# Side-chain swaps in a nanobody against an extradiol dioxygenase

The target was an extradiol ring-cleavage dioxygenase from Actinomycetota.

Target sequence: MSLDRFNPDLAVHRLVQELKRDRILREEFERDPAAVAERSGLSAAEVAAIRGRDFKALFELGMHPFLLGQLSRLIFGTTEGTATSAAAEALVASLRGEDAPAS

Starting nanobody, numbered sequentially along the chain: EVQLVESGGGLVQPGGSLRLSCAASGRTSSLDDMGWFRQAPGQEREFVALIDLGIGITDYSDSAKGRFTISRDNAKNTVYLQMNSLKPEDTGVYFCAALSYGRRLTEYWGQGTQVTVSS

Computed backbone of the complex, before any changes:
């Protein structure tokens, strides 16, 4: 059994785990997420999505939902209360704006 | 090589509580995340909650925040979902899921446990 969109080969999955376990890398990521993504071997589509905070694009590329929420927190960094709220709002806005059928 | 077994589902009245358990067995030292999805009839599987098995960070869906609490017992490789203030819309099959990041991200699923919130 697997999620329909899940792609186990996305490099962003490994990056999230590295960020969770490496404080120095996490601090670099907070300063410049796109630069860290590029040198970590993420695809151009993954890097563009991280740069634009486009969580819907990451979901459509096959990112696992467990890690999508964790990544949003990592992009906004670790500031008390404010970063968590901003991360949650950005994730919801991206998914809602991209989920509506247009044409 | 990893098996997940859910338990604790059942029938409960609105406003009630249930505690789900997910026991992991096999090569459990390779697991990095565990959590829960749920599925109502005719719906896609929906994320509910996760816990990072290394550092204990948790995350919840909007519908679960404030009512559900995920926790773990590292000694037993078991994850729990405490569900309070249950509503009829919480009805569905709750699946335990786990991730192992090894050389390739691997997803494991339990069989699911039914939760029915009804009078």

All structures and binding effects described here were computed, not measured.

## Mutant 1: Ile55Val

Ile55Val was predicted to leave the stability of the complex about unchanged. Neither side chain at this CDR2 position touched the target consistently, so removing a methyl group probably cost little. The starting design remained the running best.

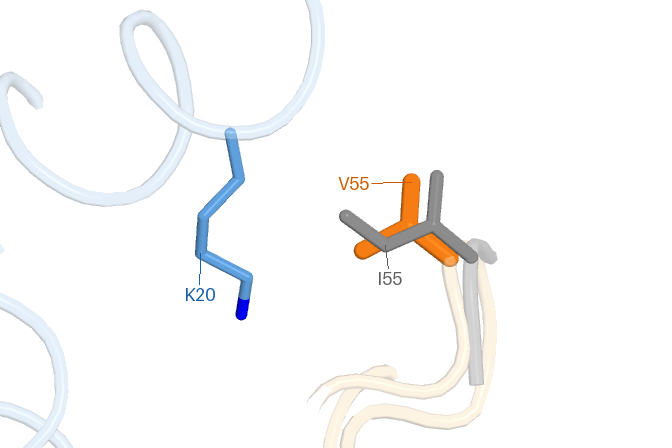
Ile55Val near target Lys20, with the old side chain gray, the new one orange and target residues blue. In every panel, a dashed line is a polar contact in that particular model; a bond that most other predictions lack is treated as absent in the text.

## Mutant 2: Tyr101Asp/Leu105Val/Glu107Leu

The complex bearing Tyr101Asp/Leu105Val/Glu107Leu was predicted to be far looser than with the running best. All three original CDR3 residues had engaged the target: Tyr101 at Gln17 and Leu67, Leu105 at Phe6, Pro8 and His13, and Glu107 through hydrogen bonds to Ser2 and His64. The discarded mutant could not be placed reliably, and no single swap could be blamed.

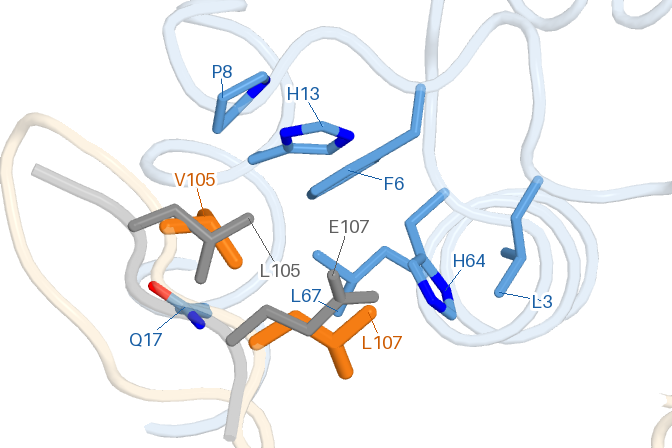
Leu105Val and Glu107Leu, with target residues including Phe6, Pro8, His13 and His64.

## Mutant 3: Leu99Tyr/Glu107Met

Leu99Tyr/Glu107Met in CDR3 disfavored predicted binding. Leu99 had rested against target His64, Phe66 and Leu67, whereas tyrosine reached only Phe66. Met107 still touched target His64 but lacked glutamate's hydrogen bonds. The binder shifted, its framework lost contact with target Met1, His64 and Pro65, and the pair was dropped.

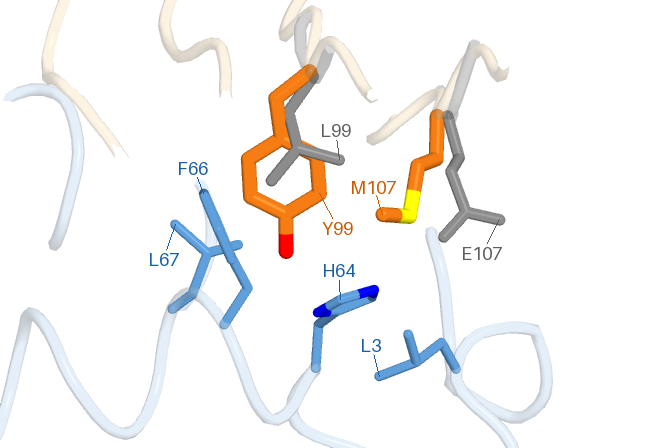
Leu99Tyr/Glu107Met near target Leu3, His64, Phe66 and Leu67, with the old binder overlaid on the new pose.

## Mutant 4: Leu99Tyr

The Leu99Tyr change alone hurt predicted binding and was rejected. No dependable pose emerged, but leucine's place among target His64, Phe66 and Leu67 may have suited a compact aliphatic group better than a long, rigid ring.

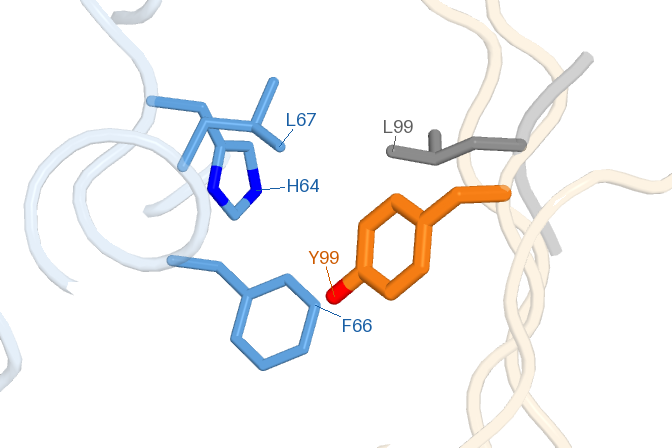
Leu99Tyr beside target His64, Phe66 and Leu67.

## Mutant 5: Ile55Asp/Leu99Phe/Glu107Met

Ile55Asp/Leu99Phe/Glu107Met greatly destabilized the modelled complex. It added a charge to CDR2, put another ring at position 99 and removed the carboxylate that had bonded to target Ser2 and His64. Without a trustworthy pose, the effects could not be separated, and none of the swaps was kept.

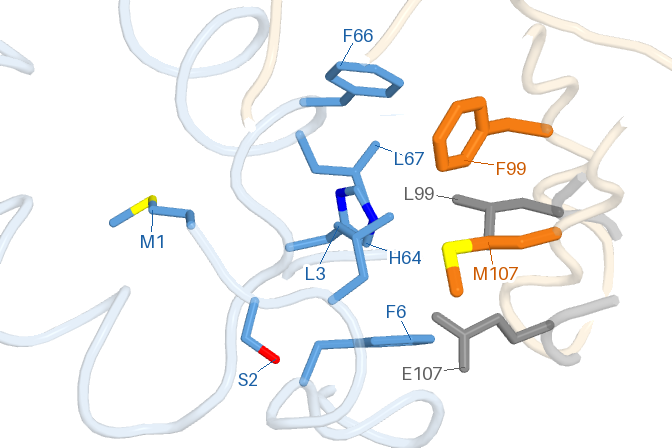
Leu99Phe and Glu107Met, with target residues including Ser2, His64, Phe66 and Leu67.

## Mutant 6: Gly54Tyr/Gly102Ile

The complex bearing Gly54Tyr/Gly102Ile was predicted to be tighter, making this the new running best. Neither glycine had made lasting contact. In CDR2, Tyr54 now lay against target Lys20 and Arg21 and hydrogen-bonded to Arg21. Tyrosine suits such residues because its ring can cover their hydrocarbon stems while its hydroxyl meets a polar group.

Ile102 in CDR3 found no steady partner, but the binder moved, bringing its Ile55 onto target Arg26. The two swaps were not tested separately.

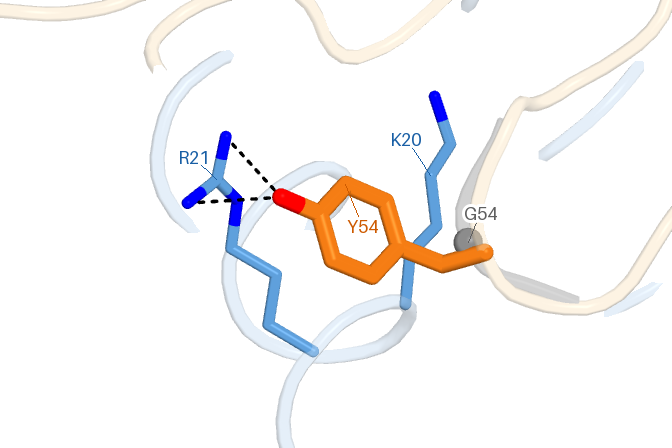
Gly54Tyr beside target Lys20 and Arg21, with the old binder overlaid on the new pose.

## Mutant 7: Ile57Tyr

Ile57Tyr in CDR2 disfavored binding in the prediction and was set aside. Isoleucine had touched target Arg73 and Leu74. Tyrosine exchanged Leu74 for Gln70 and hydrogen-bonded to Arg73, but the binder shifted, breaking the bond from its Tyr54 to target Arg21 and pulling its Ile55 off target Arg26. The local gain apparently did not repay those losses.

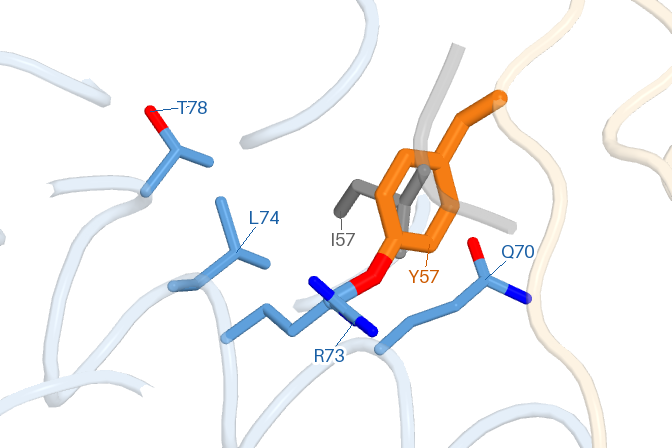
Ile57Tyr with target Gln70, Arg73, Leu74 and Thr78.

## Mutant 8: Ile55Val

The Ile55Val change now hurt predicted binding severely and was rejected. Ile55 had been leaning on target Arg26, whereas valine only grazed target Lys20. In the altered pose, binder Asp52 gained a salt bridge to Lys20, but Tyr54 lost its bond to target Arg21. A swap that had been neutral in the starting design probably became costly because isoleucine had since acquired a partner.

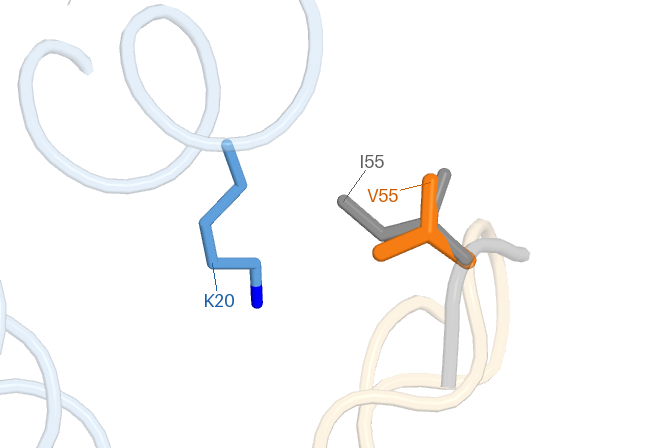
Ile55Val near target Lys20, with the old binder overlaid on the new pose.

## Mutant 9: Tyr101Arg

Tyr101Arg destabilized the computed complex and was not retained. The CDR3 tyrosine had lain along target His13, Arg14 and Gln17, while arginine held no steady contact. A positive charge may have been unwelcome beside this arginine-bearing helix. The binder also moved, losing its hydrogen bonds to target Arg21 and the Pro8 backbone.

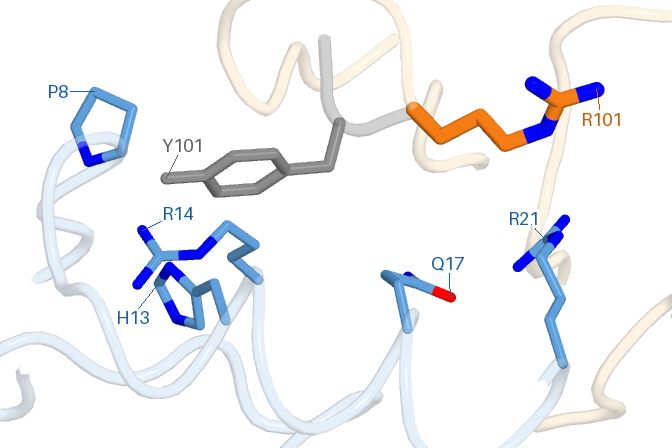
Tyr101Arg with target Pro8, His13, Arg14, Gln17 and Arg21.

## Mutant 10: Leu31Gln

With Leu31Gln, the complex was predicted to be tighter, and this mutant became the running best. Local contacts did not explain the gain: the CDR1 leucine had only brushed target Arg21, and glutamine had no regular partner. The pose changed, however, bringing binder Tyr101 against target His64 and Leu67 and binder Leu105 against target Leu3, while the salt bridge from binder Asp59 to target Arg73 disappeared.

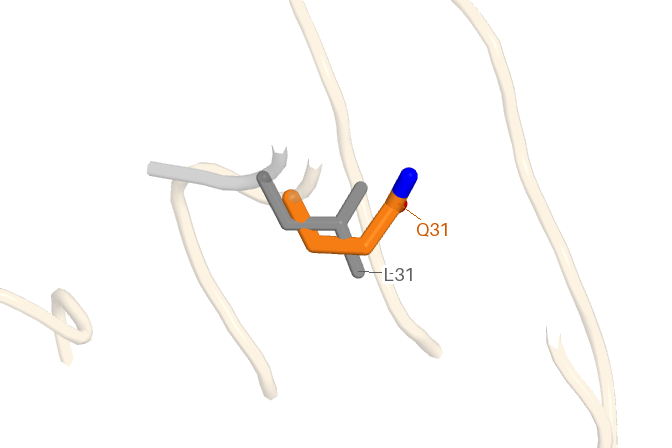
Leu31Gln, with no target residue close enough to be drawn.

## Mutant 11: Gln31Leu/Ile55Val/Ile57Tyr

Gln31Leu/Ile55Val/Ile57Tyr in CDR1 and CDR2 disfavored predicted binding, so the running best stood. Position 31 remained out of contact. Ile55 had spanned target Lys20 and Arg26, but valine scarcely reached Lys20. Ile57 had covered target Gln70, Arg73, Leu74 and Thr78, while tyrosine kept only Thr78, adding a hydrogen bond there. Both isoleucine swaps thus narrowed their contacts, and the shifted binder again lost the bond from its Tyr54 to target Arg21.

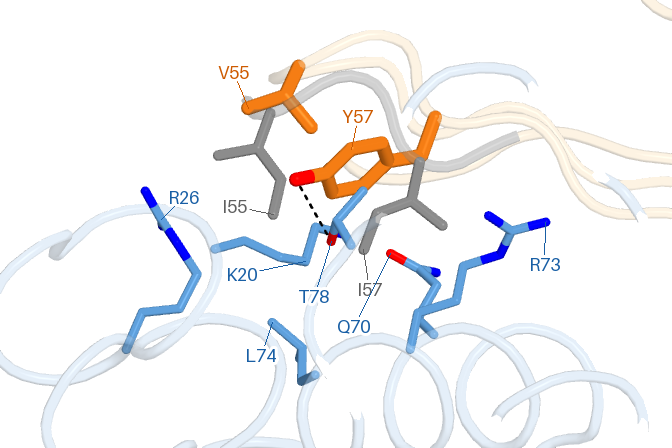
Ile55Val and Ile57Tyr with target Lys20, Arg26, Gln70, Arg73, Leu74 and Thr78.

## Mutant 12: Ile57Tyr/Leu105Tyr

The Ile57Tyr/Leu105Tyr change sharply hurt predicted binding and was discarded. Tyr57 retained only target Arg73 from isoleucine's broad patch. Leu105 had sat against target Leu3, Phe6 and His64, but as the binder moved, Tyr105 settled on His13 and Leu67 and hydrogen-bonded to Gln17. Ile57Tyr had already been unfavorable alone, so the result did not rule out tyrosine at 105.

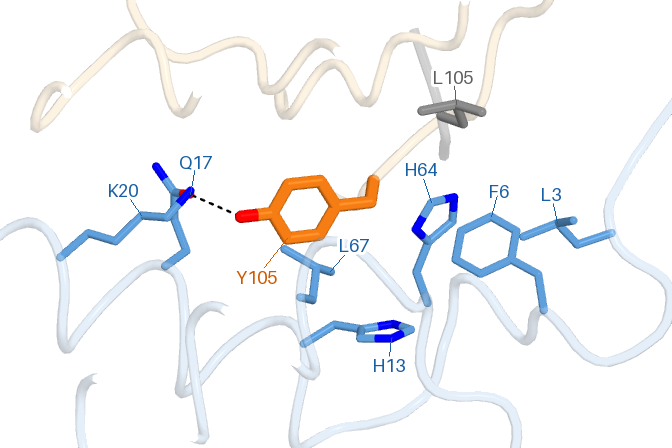
Leu105Tyr with target residues including Leu3, Phe6, His13, Gln17, His64 and Leu67.

## Mutant 13: Gln31Leu/Arg103Pro/Leu105Tyr

Gln31Leu/Arg103Pro/Leu105Tyr stabilized the modelled complex and became the running best. This time Tyr105 preserved leucine's contacts with target Leu3, Phe6 and His64 and added a hydrogen bond to His64, a natural fit for a ring with a polar tip. Binder Ile102 also gained target Arg14.

Pro103 gave up only arginine's glancing contact with target Pro8 and may have stiffened CDR3. The restored Leu31 merely skimmed target Arg21. No swap could be credited individually.

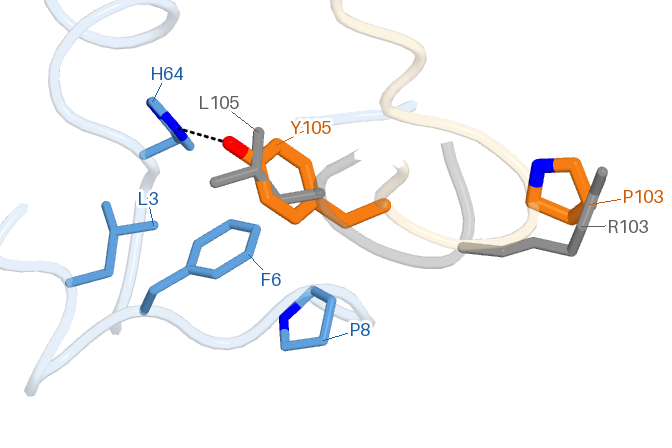
Arg103Pro and Leu105Tyr with target Leu3, Phe6, Pro8 and His64.

## Mutant 14: Leu99Gly/Ile102Arg

The complex bearing Leu99Gly/Ile102Arg was predicted to be much looser, and the pair was dropped. Glycine surrendered leucine's hydrophobic contact with target Phe66. Ile102 had rested on target His13 and Arg14, whereas arginine reached Gln17 and Arg21, placing like charges close together. Lost packing and repulsion could both have contributed.

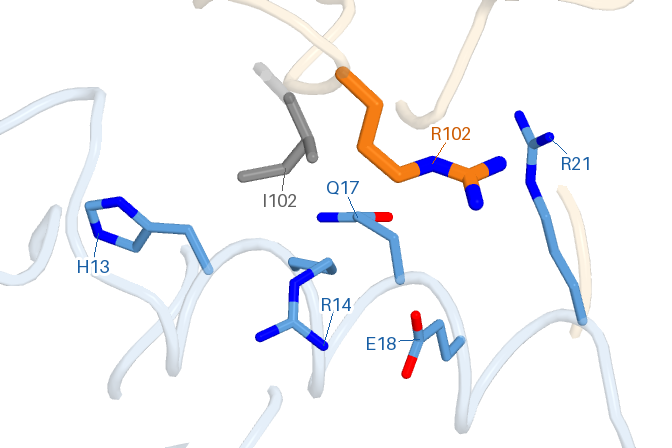
Ile102Arg with target His13, Arg14, Gln17, Glu18 and Arg21.

## Mutant 15: Ser29Phe/Ile57Gly/Tyr105Leu

Ser29Phe/Ile57Gly/Tyr105Leu across the three CDRs strongly disfavored predicted binding and was rejected. Ser29 had faintly touched target Arg21, and phenylalanine found no steady partner. Gly57 abandoned target Gln70, Arg73 and Leu74. Leu105 moved to target Phe6, Pro8 and His13, without tyrosine's bond to His64. The pose shifted as well, so several losses probably added up.

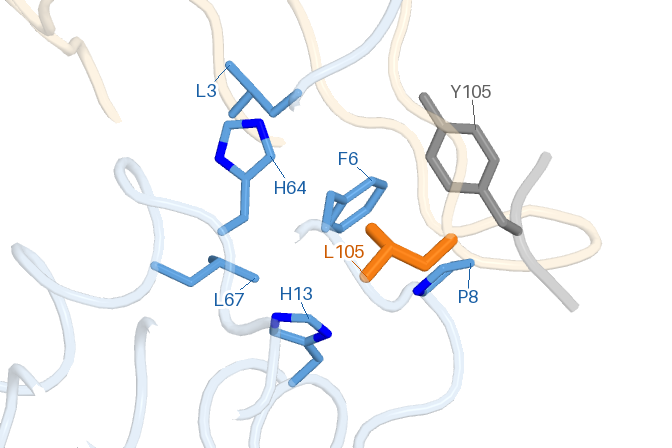
Tyr105Leu with target residues including Leu3, Phe6, Pro8, His13 and His64.

## Mutant 16: Leu31Gln/Asp52Trp

The Leu31Gln/Asp52Trp change badly hurt predicted binding and was not kept. Gln31 again made no lasting contact. In CDR2, Asp52 had touched only target Lys20, while tryptophan also reached Gln70, Arg73 and Leu74. Yet the binder shifted, and its Phe47 and Leu50 left target Phe66. Since Leu31Gln had earlier been favorable, the bulky indole was the likelier cause, perhaps by displacing its neighbors.

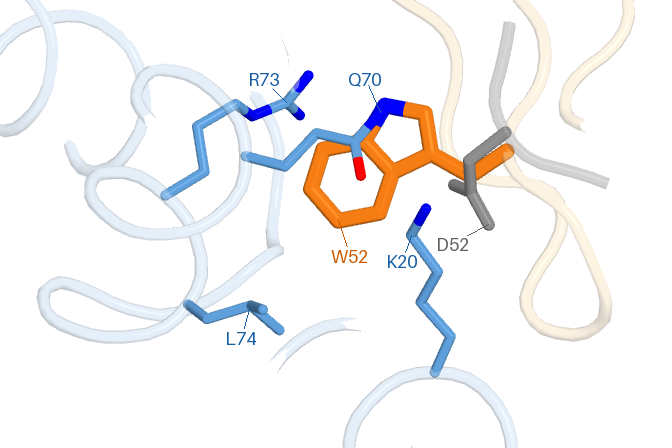
Asp52Trp with target Lys20, Gln70, Arg73 and Leu74.

## Mutant 17: Tyr101Leu

Tyr101Leu markedly destabilized the predicted complex, leaving the running best in place. Tyrosine had lain against target His64 and Leu67, but leucine met only Gln17. As the binder moved, its Ile57 lost target Gln70 and its Ile102 lost target His13. Together with the arginine result, this suggested that position 101 benefited from tyrosine's broad ring, and that hydrophobicity alone was insufficient.

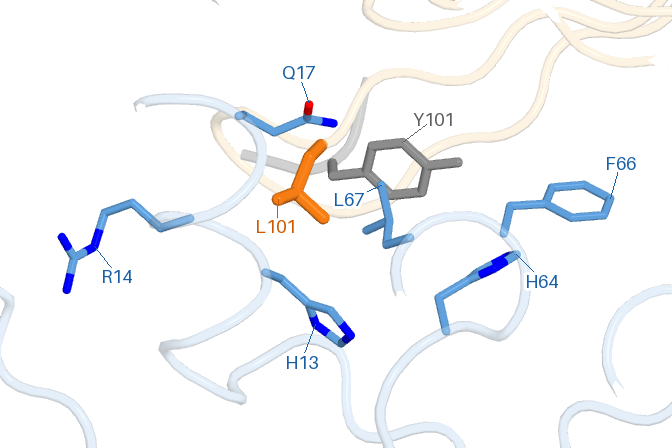
Tyr101Leu with target residues including Gln17, His64 and Leu67.

## Mutant 18: Asp33Leu

The complex bearing Asp33Leu was predicted to be far looser, and the swap was rejected. The CDR1 aspartate had formed a salt bridge with target Lys20 and a hydrogen bond with target Gln70. Leucine could make neither and instead touched target Phe66, which binder Phe37 and Phe47 both lost. Binder Asp52 took over the two polar partners, apparently without compensating for the rearrangement.

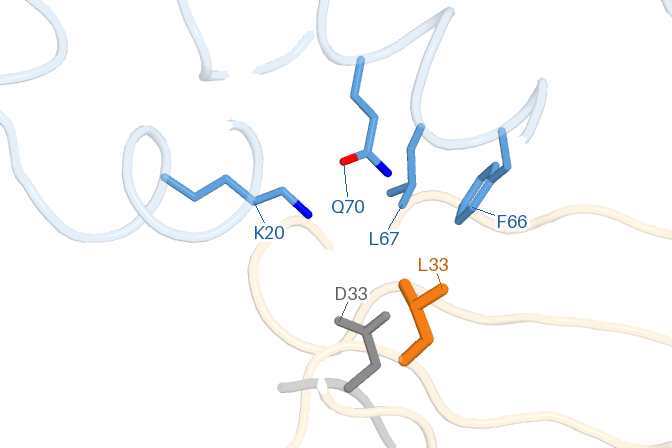
Asp33Leu with target Lys20, Phe66, Leu67 and Gln70.

## The overall best design

Mutant 13 was the overall best, with a confidently modelled interface and far better predicted binding than the start. Its net swaps were Gly54Tyr/Gly102Ile/Arg103Pro/Leu105Tyr, position 31 having returned to leucine.

Final sequence: EVQLVESGGGLVQPGGSLRLSCAASGRTSSLDDMGWFRQAPGQEREFVALIDLYIGITDYSDSAKGRFTISRDNAKNTVYLQMNSLKPEDTGVYFCAALSYIPRYTEYWGQGTQVTVSS

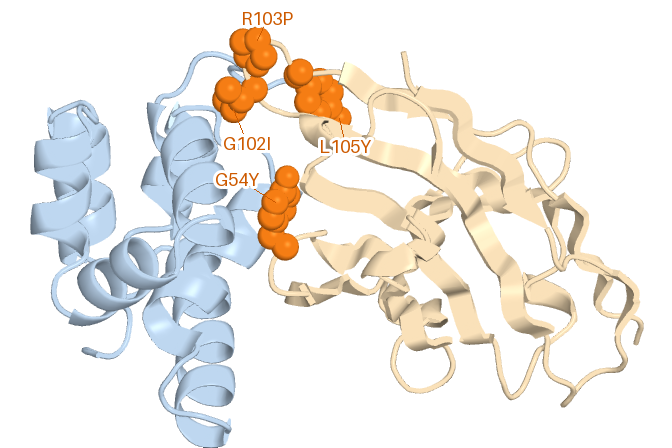
The whole final complex, with the target pale blue, the binder pale orange and side chains that differ from the start as orange spheres.

## What this target wanted from a binder

The predictions favored a hydrophobic cluster around target Phe66, supplied by binder Phe37, Phe47, Leu50 and Leu99. Next to it, they favored tyrosine at binder position 101, against target His64 and Leu67, and at 105, where it could cover target Leu3 and Phe6 and hydrogen-bond to His64.

Along the target's basic helical face, the preferred design used acids and uncharged packing residues. Binder Asp32 paired with target Arg21, Asp33 with Lys20 and Gln70, and Tyr54 with Lys20 and Arg21. Isoleucines completed the interface, with 55 against target Lys20 and Arg26, 57 against Gln70, Arg73 and Leu74, and 102 against His13 and Arg14.

The predictions argued against tyrosine at binder positions 57 and 99, replacing Asp33 or Tyr101, and shortening Ile55 once it was engaged. More tentatively, because they came with other swaps, they disfavored tryptophan at 52, glycine at 57 or 99, and arginine at 102. Above all, they favored new contacts that left the Phe66 cluster and the bond from binder Tyr54 to target Arg21 intact.